The starting design was a nanobody modelled against an Asp23/Gls24 family envelope stress response protein from Nocardia.

Target sequence: MTSTVTDIASATAESAFEPPRLRTVDDVTVAALAVAAAREITGVMADAMAFARIRGNSVDLTVQLPIRYPMPVWQVAAVCRRHITERVRQRAGLAVRKMDIEVTALTVTPAARGRR

Starting nanobody: QVQLVESGGGSVQAGGSLRLSCAASGNFRLLNNLGWFRQAPGKEREGVAALRRSRGKTYYADSVKGRFTVSLDNAKNTVYLQMNSLKPEDTALYYCAASSSFTFSPDIDEDDFRYWGQGTQVTVSA

Here is the predicted structure of the unmutated complex.
Amino acid sequence: MTSTVTDIASATAESAFEPPRLRTVDDVTVAALAVAAAREITGVMADAMAFARIRGNSVDLTVQLPIRYPMPVWQVAAVCRRHITERVRQRAGLAVRKMDIEVTALTVTPAARGRR
Amino acid sequence: QVQLVESGGGSVQAGGSLRLSCAASGNFRLLNNLGWFRQAPGKEREGVAALRRSRGKTYYADSVKGRFTVSLDNAKNTVYLQMNSLKPEDTALYYCAASSSFTFSPDIDEDDFRYWGQGTQVTVSA
């Protein structure tokens, strides 16, 4: 199974060929990193959640991203994607191969959201 | 770092019921794939039941459908296996297993689980 994360192994990769692998990183640790990174972004609510599937030196992520209304939902999600990807690379030494983001927005009036 | 500890195993007569519990230490809400496997003497370990939190779905081996129910309690960080209408062929060492991983397959595959308990024995006598 081949990931297309060749950008990580591009030119000058020799200087980055020793990522921080001082300890084994497990999937719940990566999921926790993703949640913490998401919550650092303005507009992301405390009940953000993530799940991780590690594949060698890469990881697939599913992120549930509750965003406060009326924040620009897709802009917040894009910032989260970049921030989570960098945090996971920095702290876990893993390239994010795929990230599925499920966005939930809160309304100004606290009516039931159309979750199905 | 997740540790899983099973309890609730024991001996029961055929037709009886048992409930297995699996207490998880750390990060329970980040565990997506939660399940039970069993291994009878001389046989390969097989998947029994699984719950996938992100899908809100449960999966069962054909041999236990309608008799076993997997569930969880987030407040207690615990996964359960309710086993009803037990048969002698259900005799095995039962393992709790979990991971943050995810899949769409209905199969209960050992390769999708990362953390394993030590097992609890279930013995069903005729």

The structures, and each mutation's effect on binding, came from computation rather than experiment. Residues are numbered sequentially along each chain, not by an antibody scheme, and belong to the binder unless labelled as the target's.

CDR1 lay against a target helix, with L30 on target V28, A31 and A32. Nearby, Y115 hydrogen-bonded to target D26 and D27. N32 and the CDR2 residues R53 and S54 gathered around target F51, on a strand. CDR3 followed that strand, hydrogen-bonding to the backbone of target A52 and forming a salt bridge from D112 to target R53.

The first step changed L to D at position 31, S to T at 54, S to R at 100 and S to L at 101. L31 had touched target V28 and S54 target F51, while S100 and S101 bonded to target A52. The variant scored far below the starting design and was discarded. It could not be placed reliably, perhaps because larger side chains crowded the strand or aspartate suited the nonpolar valine poorly.

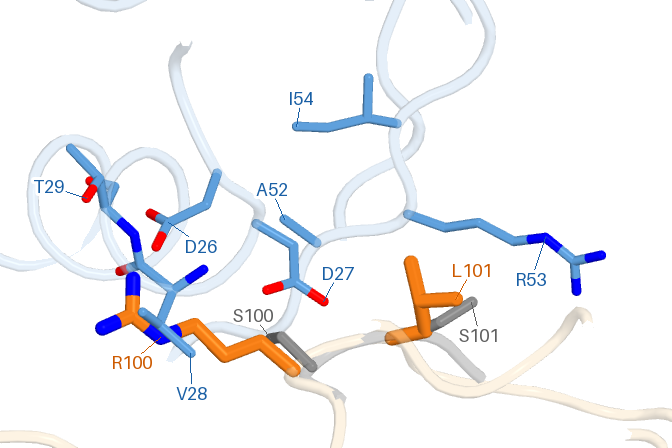
S to R at 100 and S to L at 101, overlaid on the earlier pose near target D27 and A52, with old side chains gray, new ones orange and target residues blue. Each close-up shows one of several predicted models, with close polar atoms joined by dashes; some don't hold up in repeat predictions, and the text doesn't count them.

The second step changed L to F at position 30, D to S at 112, R to Q at 114 and Y to W at 115. L30 had rested on the helix, D112 had paired with target R53, and the other two had met target D26. This design also scored far below the start, with no dependable pose. Removing both the salt bridge and the tyrosine hydroxyl may have cost too much polar complementarity.

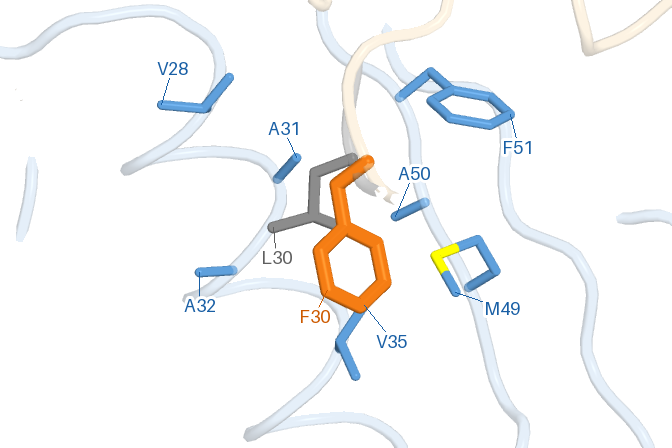
L to F at 30, overlaid on the earlier pose beside target V28, A31 and A32.

Next came N to D at position 32, a residue lying against target F51. It scored above the start and became the current lead. D32 kept that contact, while packing between L31 and target V28, and between Y115 and target D26, fell away. These contacts did not explain the gain.

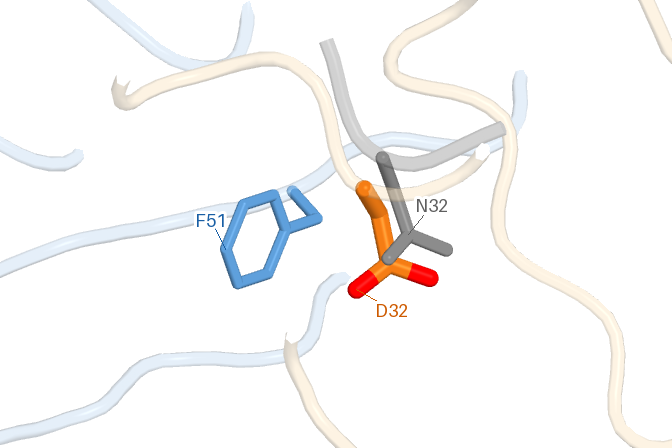
N to D at 32, beside target F51.

Step four changed S to T at position 54, S to I at 100, S to V at 101 and F to Y at 102. S54 had touched target F51, the CDR3 serines had bonded to target D27 and A52, and F102 had spread across the target's strands. The result scored far below the current lead, and its placement was uncertain. Side chains branching close to the backbone may have obstructed the approach of CDR3.

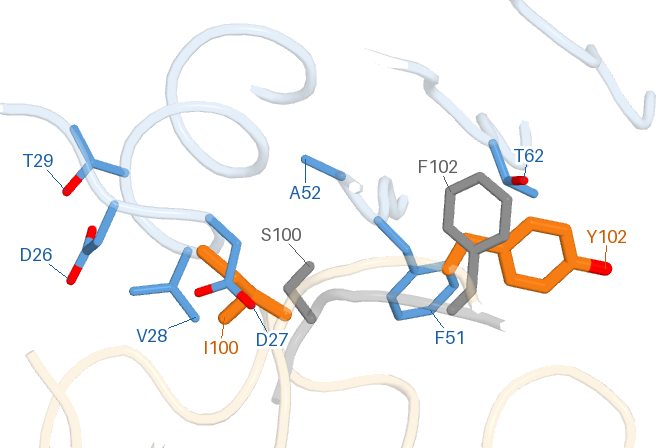
F to Y at 102 and S to I at 100, overlaid on the earlier pose near target D27, F51 and T62.

Step five combined L to M at position 30, L to S at 31, R to Q at 53 and Y to W at 115. L30 had contacted target A31 and A32, L31 had grazed target V28 and F51, R53 had met target F51, and Y115 had bonded to both target aspartates. It scored far below the current lead. The nanobody sat differently, with none of the four new residues in lasting contact, suggesting that several supports had been disturbed together.

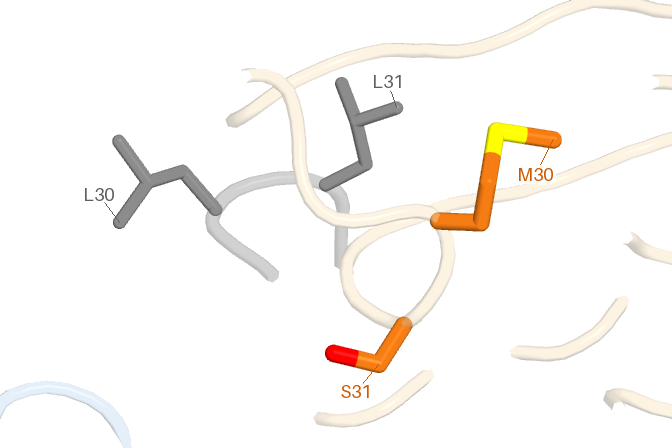
L to M at 30 and L to S at 31, with the two binders superimposed.

Step six changed L to F at position 30, D back to N at 32, S to N at 101 and F to P at 102. The old residues had touched, respectively, the helix, target F51, target D27, A52 and R53, and a broad patch of strands. Scoring above the current lead, this design replaced it. F30 covered target V28, A31, A32, V35 and M49, and N32 stayed on target F51. N101 preserved the backbone bond to target A52, while P102 covered a smaller patch, target F51 through R53. The aromatic ring probably filled the nonpolar surface more fully, and proline may have stiffened the loop, but neither effect was isolated.

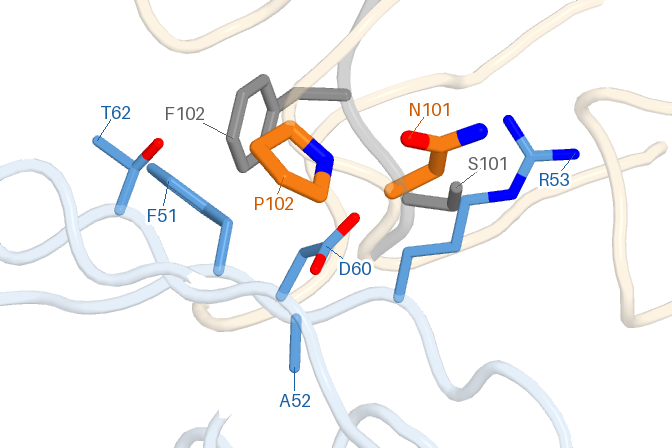
F to P at 102 and S to N at 101, superimposed near target F51, A52 and R53.

The seventh step changed R to L at position 29, F to A at 30, N to S at 101 and P to F at 102. R29 had leaned on target M49, F30 on the helix, and the CDR3 pair on the strand. The variant scored far below the current lead and had no trustworthy pose. Since S101 and F102 had been tolerated earlier, CDR1 was the likelier cause, alanine being too short to span the patch.

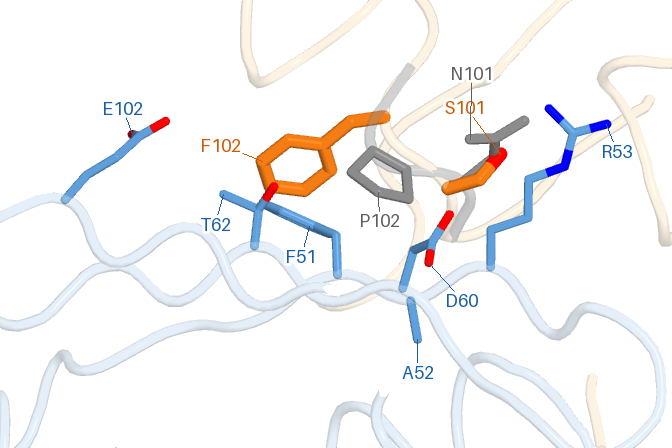
P to F at 102 and N to S at 101, overlaid on the earlier pose near target F51, A52 and R53.

Step eight introduced F to Y at position 30, L to Y at 31, N to Q at 101 and R to S at 114. F30 and L31 had shared target V28, N101 had bonded to target A52, and R114 had touched target D26. This combination scored far below the current lead. With no reliable placement, the cause remained unclear, although adjacent tyrosines might have crowded CDR1.

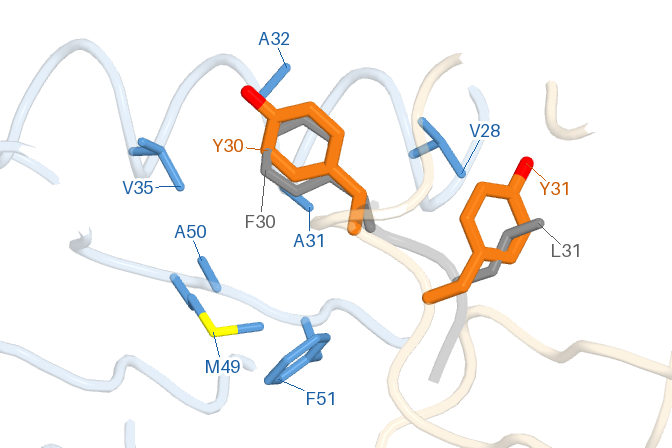
F to Y at 30 and L to Y at 31, near target V28, M49 and F51.

In step nine, the mutations were F to E at position 30, R to Q at 53, N to Q at 101 and R to Q at 114. These sites had contacted the helix and target F51, A52 and D26, respectively. The design scored far below the current lead, leaving its pose unresolved. A carboxylate would probably be costly to bury on the nonpolar patch, though the glutamines could also have contributed.

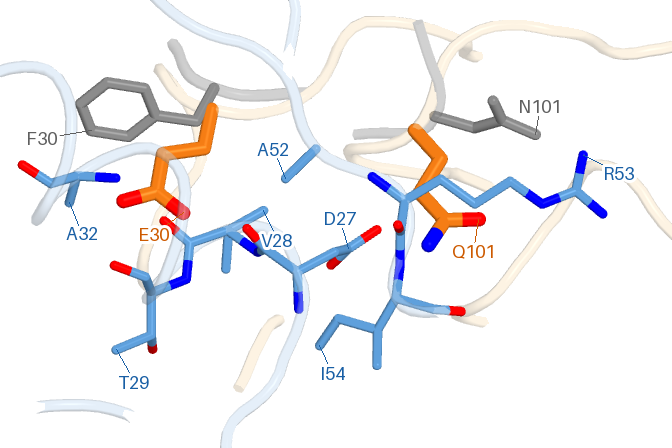
F to E at 30 and N to Q at 101, overlaid on the earlier pose near target V28, A32 and A52.

Step ten changed F to Y at position 30 and L to I at 31, both on the helix. It scored about level with the current lead, which was retained. Y30 reached the same target residues as phenylalanine, and I31 stayed on target V28, so the similar side chains appeared interchangeable. Elsewhere, S100 lost its bond to target D27, while R114 formed a salt bridge with that aspartate but approached the positively charged target R53.

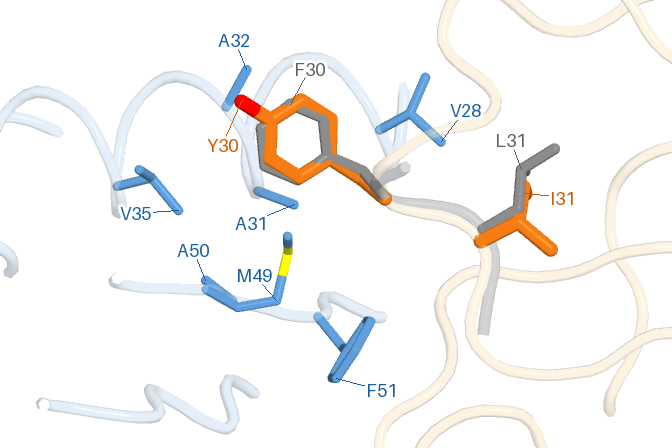
F to Y at 30 and L to I at 31, near target V28, V35 and M49.

Step eleven paired R to G at position 53 with Y to P at 115. R53 had rested on target F51, and Y115 had bonded to target D26 and D27. The pair scored far below the current lead, without a credible pose. Proline cannot donate hydrogen bonds, and either mutation might have distorted its loop.

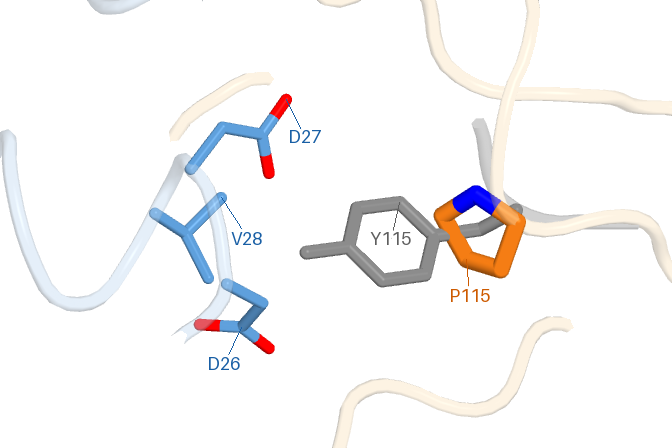
Y to P at 115, overlaid on the earlier pose beside target D26, D27 and V28.

The twelfth step changed S to N at position 54, S to T at 99, R to M at 114 and Y to F at 115. S54 had met target F51, S99 had brushed target D27, and the other two had faced the acidic start of the helix. This variant scored far below the current lead and could not be positioned with confidence. Loss of the tyrosine hydroxyl was a plausible cause, though not separable from the other mutations.

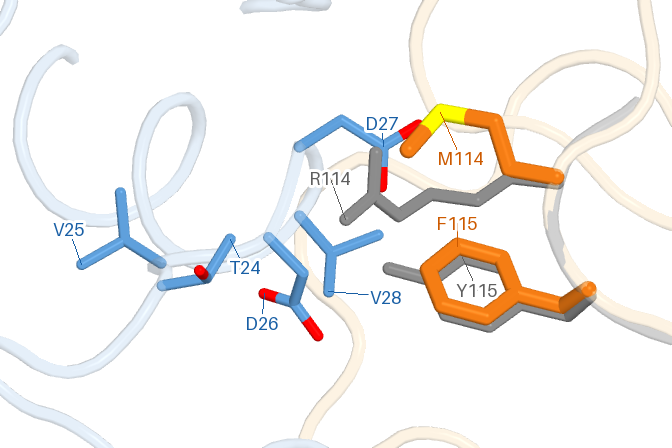
Y to F at 115 and R to M at 114, overlaid on the earlier pose near target D26 and D27.

Step thirteen changed S to N at position 100, which had bonded to target D27 and A52, and R to H at 114, which had touched target D26. It scored below the current lead. N100 added a hydrogen bond to the backbone of target A50, and H114 bonded to target D27, but positions 100 and 101 both lost their backbone-to-backbone bonds with target A52. The new bonds apparently did not compensate for that pairing.

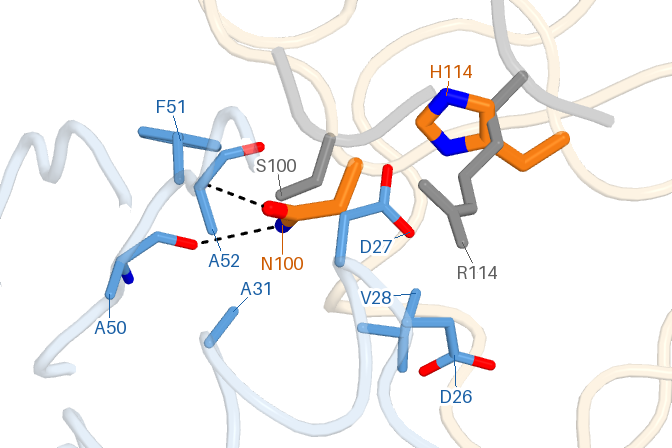
S to N at 100 and R to H at 114, near target D27, A50 and A52.

Step fourteen combined F to Y at position 30, on the nonpolar patch, with R to V at 114, beside target D26. The design scored above the current lead and took its place. Y30 kept the ring's contacts, V114 only skimmed target D27, and P102 now reached target T62. Because tyrosine had brought no evident gain in step ten, valine was the likelier contributor, perhaps by steadying the base of CDR3. Other replacements of R114 had appeared only in poorer combinations, so simply removing the charge was not shown to help.

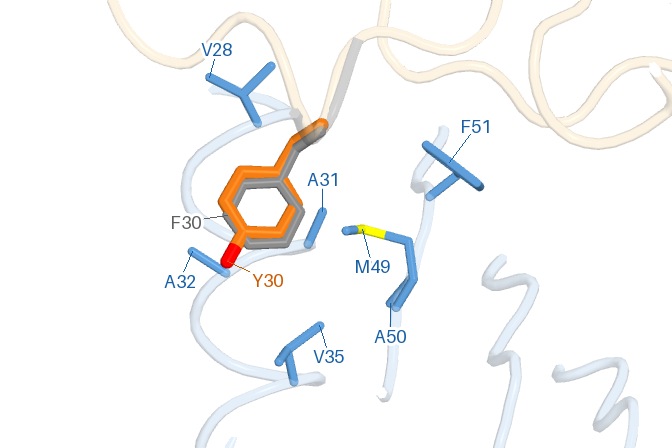
F to Y at 30, against target V28, A31, A32, V35 and M49.

Step fifteen changed N to D at position 27, Y to F at 30, S to A at 100 and F to L at 104. N27 and Y30 had lain on the helix, S100 had bonded to target D27 and A52, and F104 had grazed target D100. The result scored far below the current lead. The binder's D27 and F30 kept the earlier contacts, while L104 made no steady one. A100 retained its backbone bonds but lacked the hydroxyl bond to target A52. That loss, or added negative charge near the target's aspartates, may have been responsible.

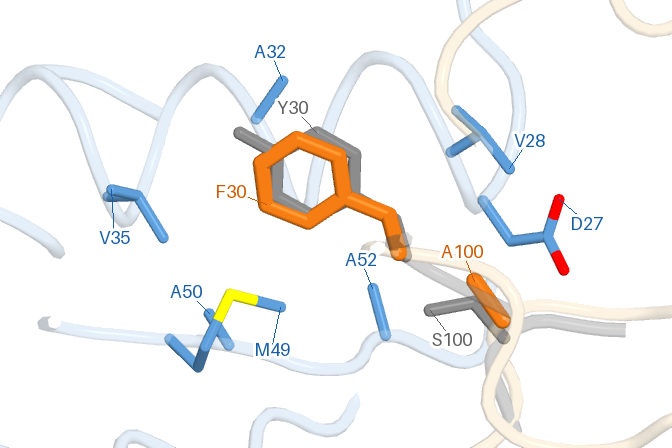
Y to F at 30 and S to A at 100, near target D27, V28 and A52.

The best design came from step fourteen. It carried L to Y at position 30, S to N at 101, F to P at 102 and R to V at 114, and scored far above the start, with a confidently predicted interface.

Final sequence: QVQLVESGGGSVQAGGSLRLSCAASGNFRYLNNLGWFRQAPGKEREGVAALRRSRGKTYYADSVKGRFTVSLDNAKNTVYLQMNSLKPEDTALYYCAASSNPTFSPDIDEDDFVYWGQGTQVTVSA

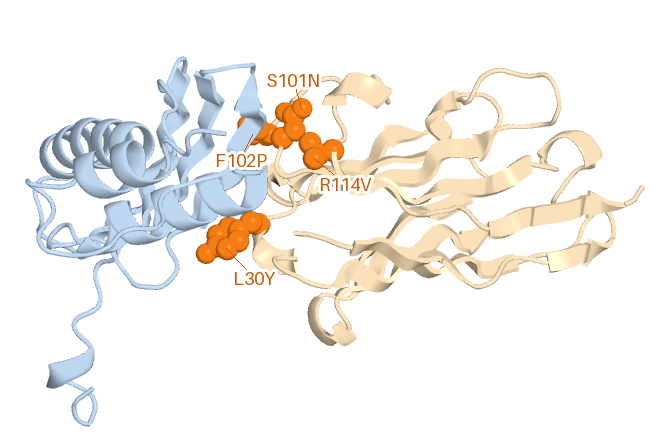
The whole final complex, with the target pale blue, the binder pale orange and side chains that differ from the start as orange spheres.

The predictions favored an aromatic residue, F or Y, at position 30 to cover the target's helix and M49, with an aliphatic neighbor at 31. They favored a small, hydroxyl-bearing serine at 100 and backbone pairing with target A52, accompanied in the best designs by N101 and P102. Every lead kept Y115 on the target's aspartates, D112 opposite target R53, and the binder's R53 and S54 against target F51, whereas valine sufficed at 114. Judging from combined mutations, the choices to avoid were a tiny or charged residue at 30, replacement of S100 or Y115, and new side-chain bonds gained at the expense of backbone pairing.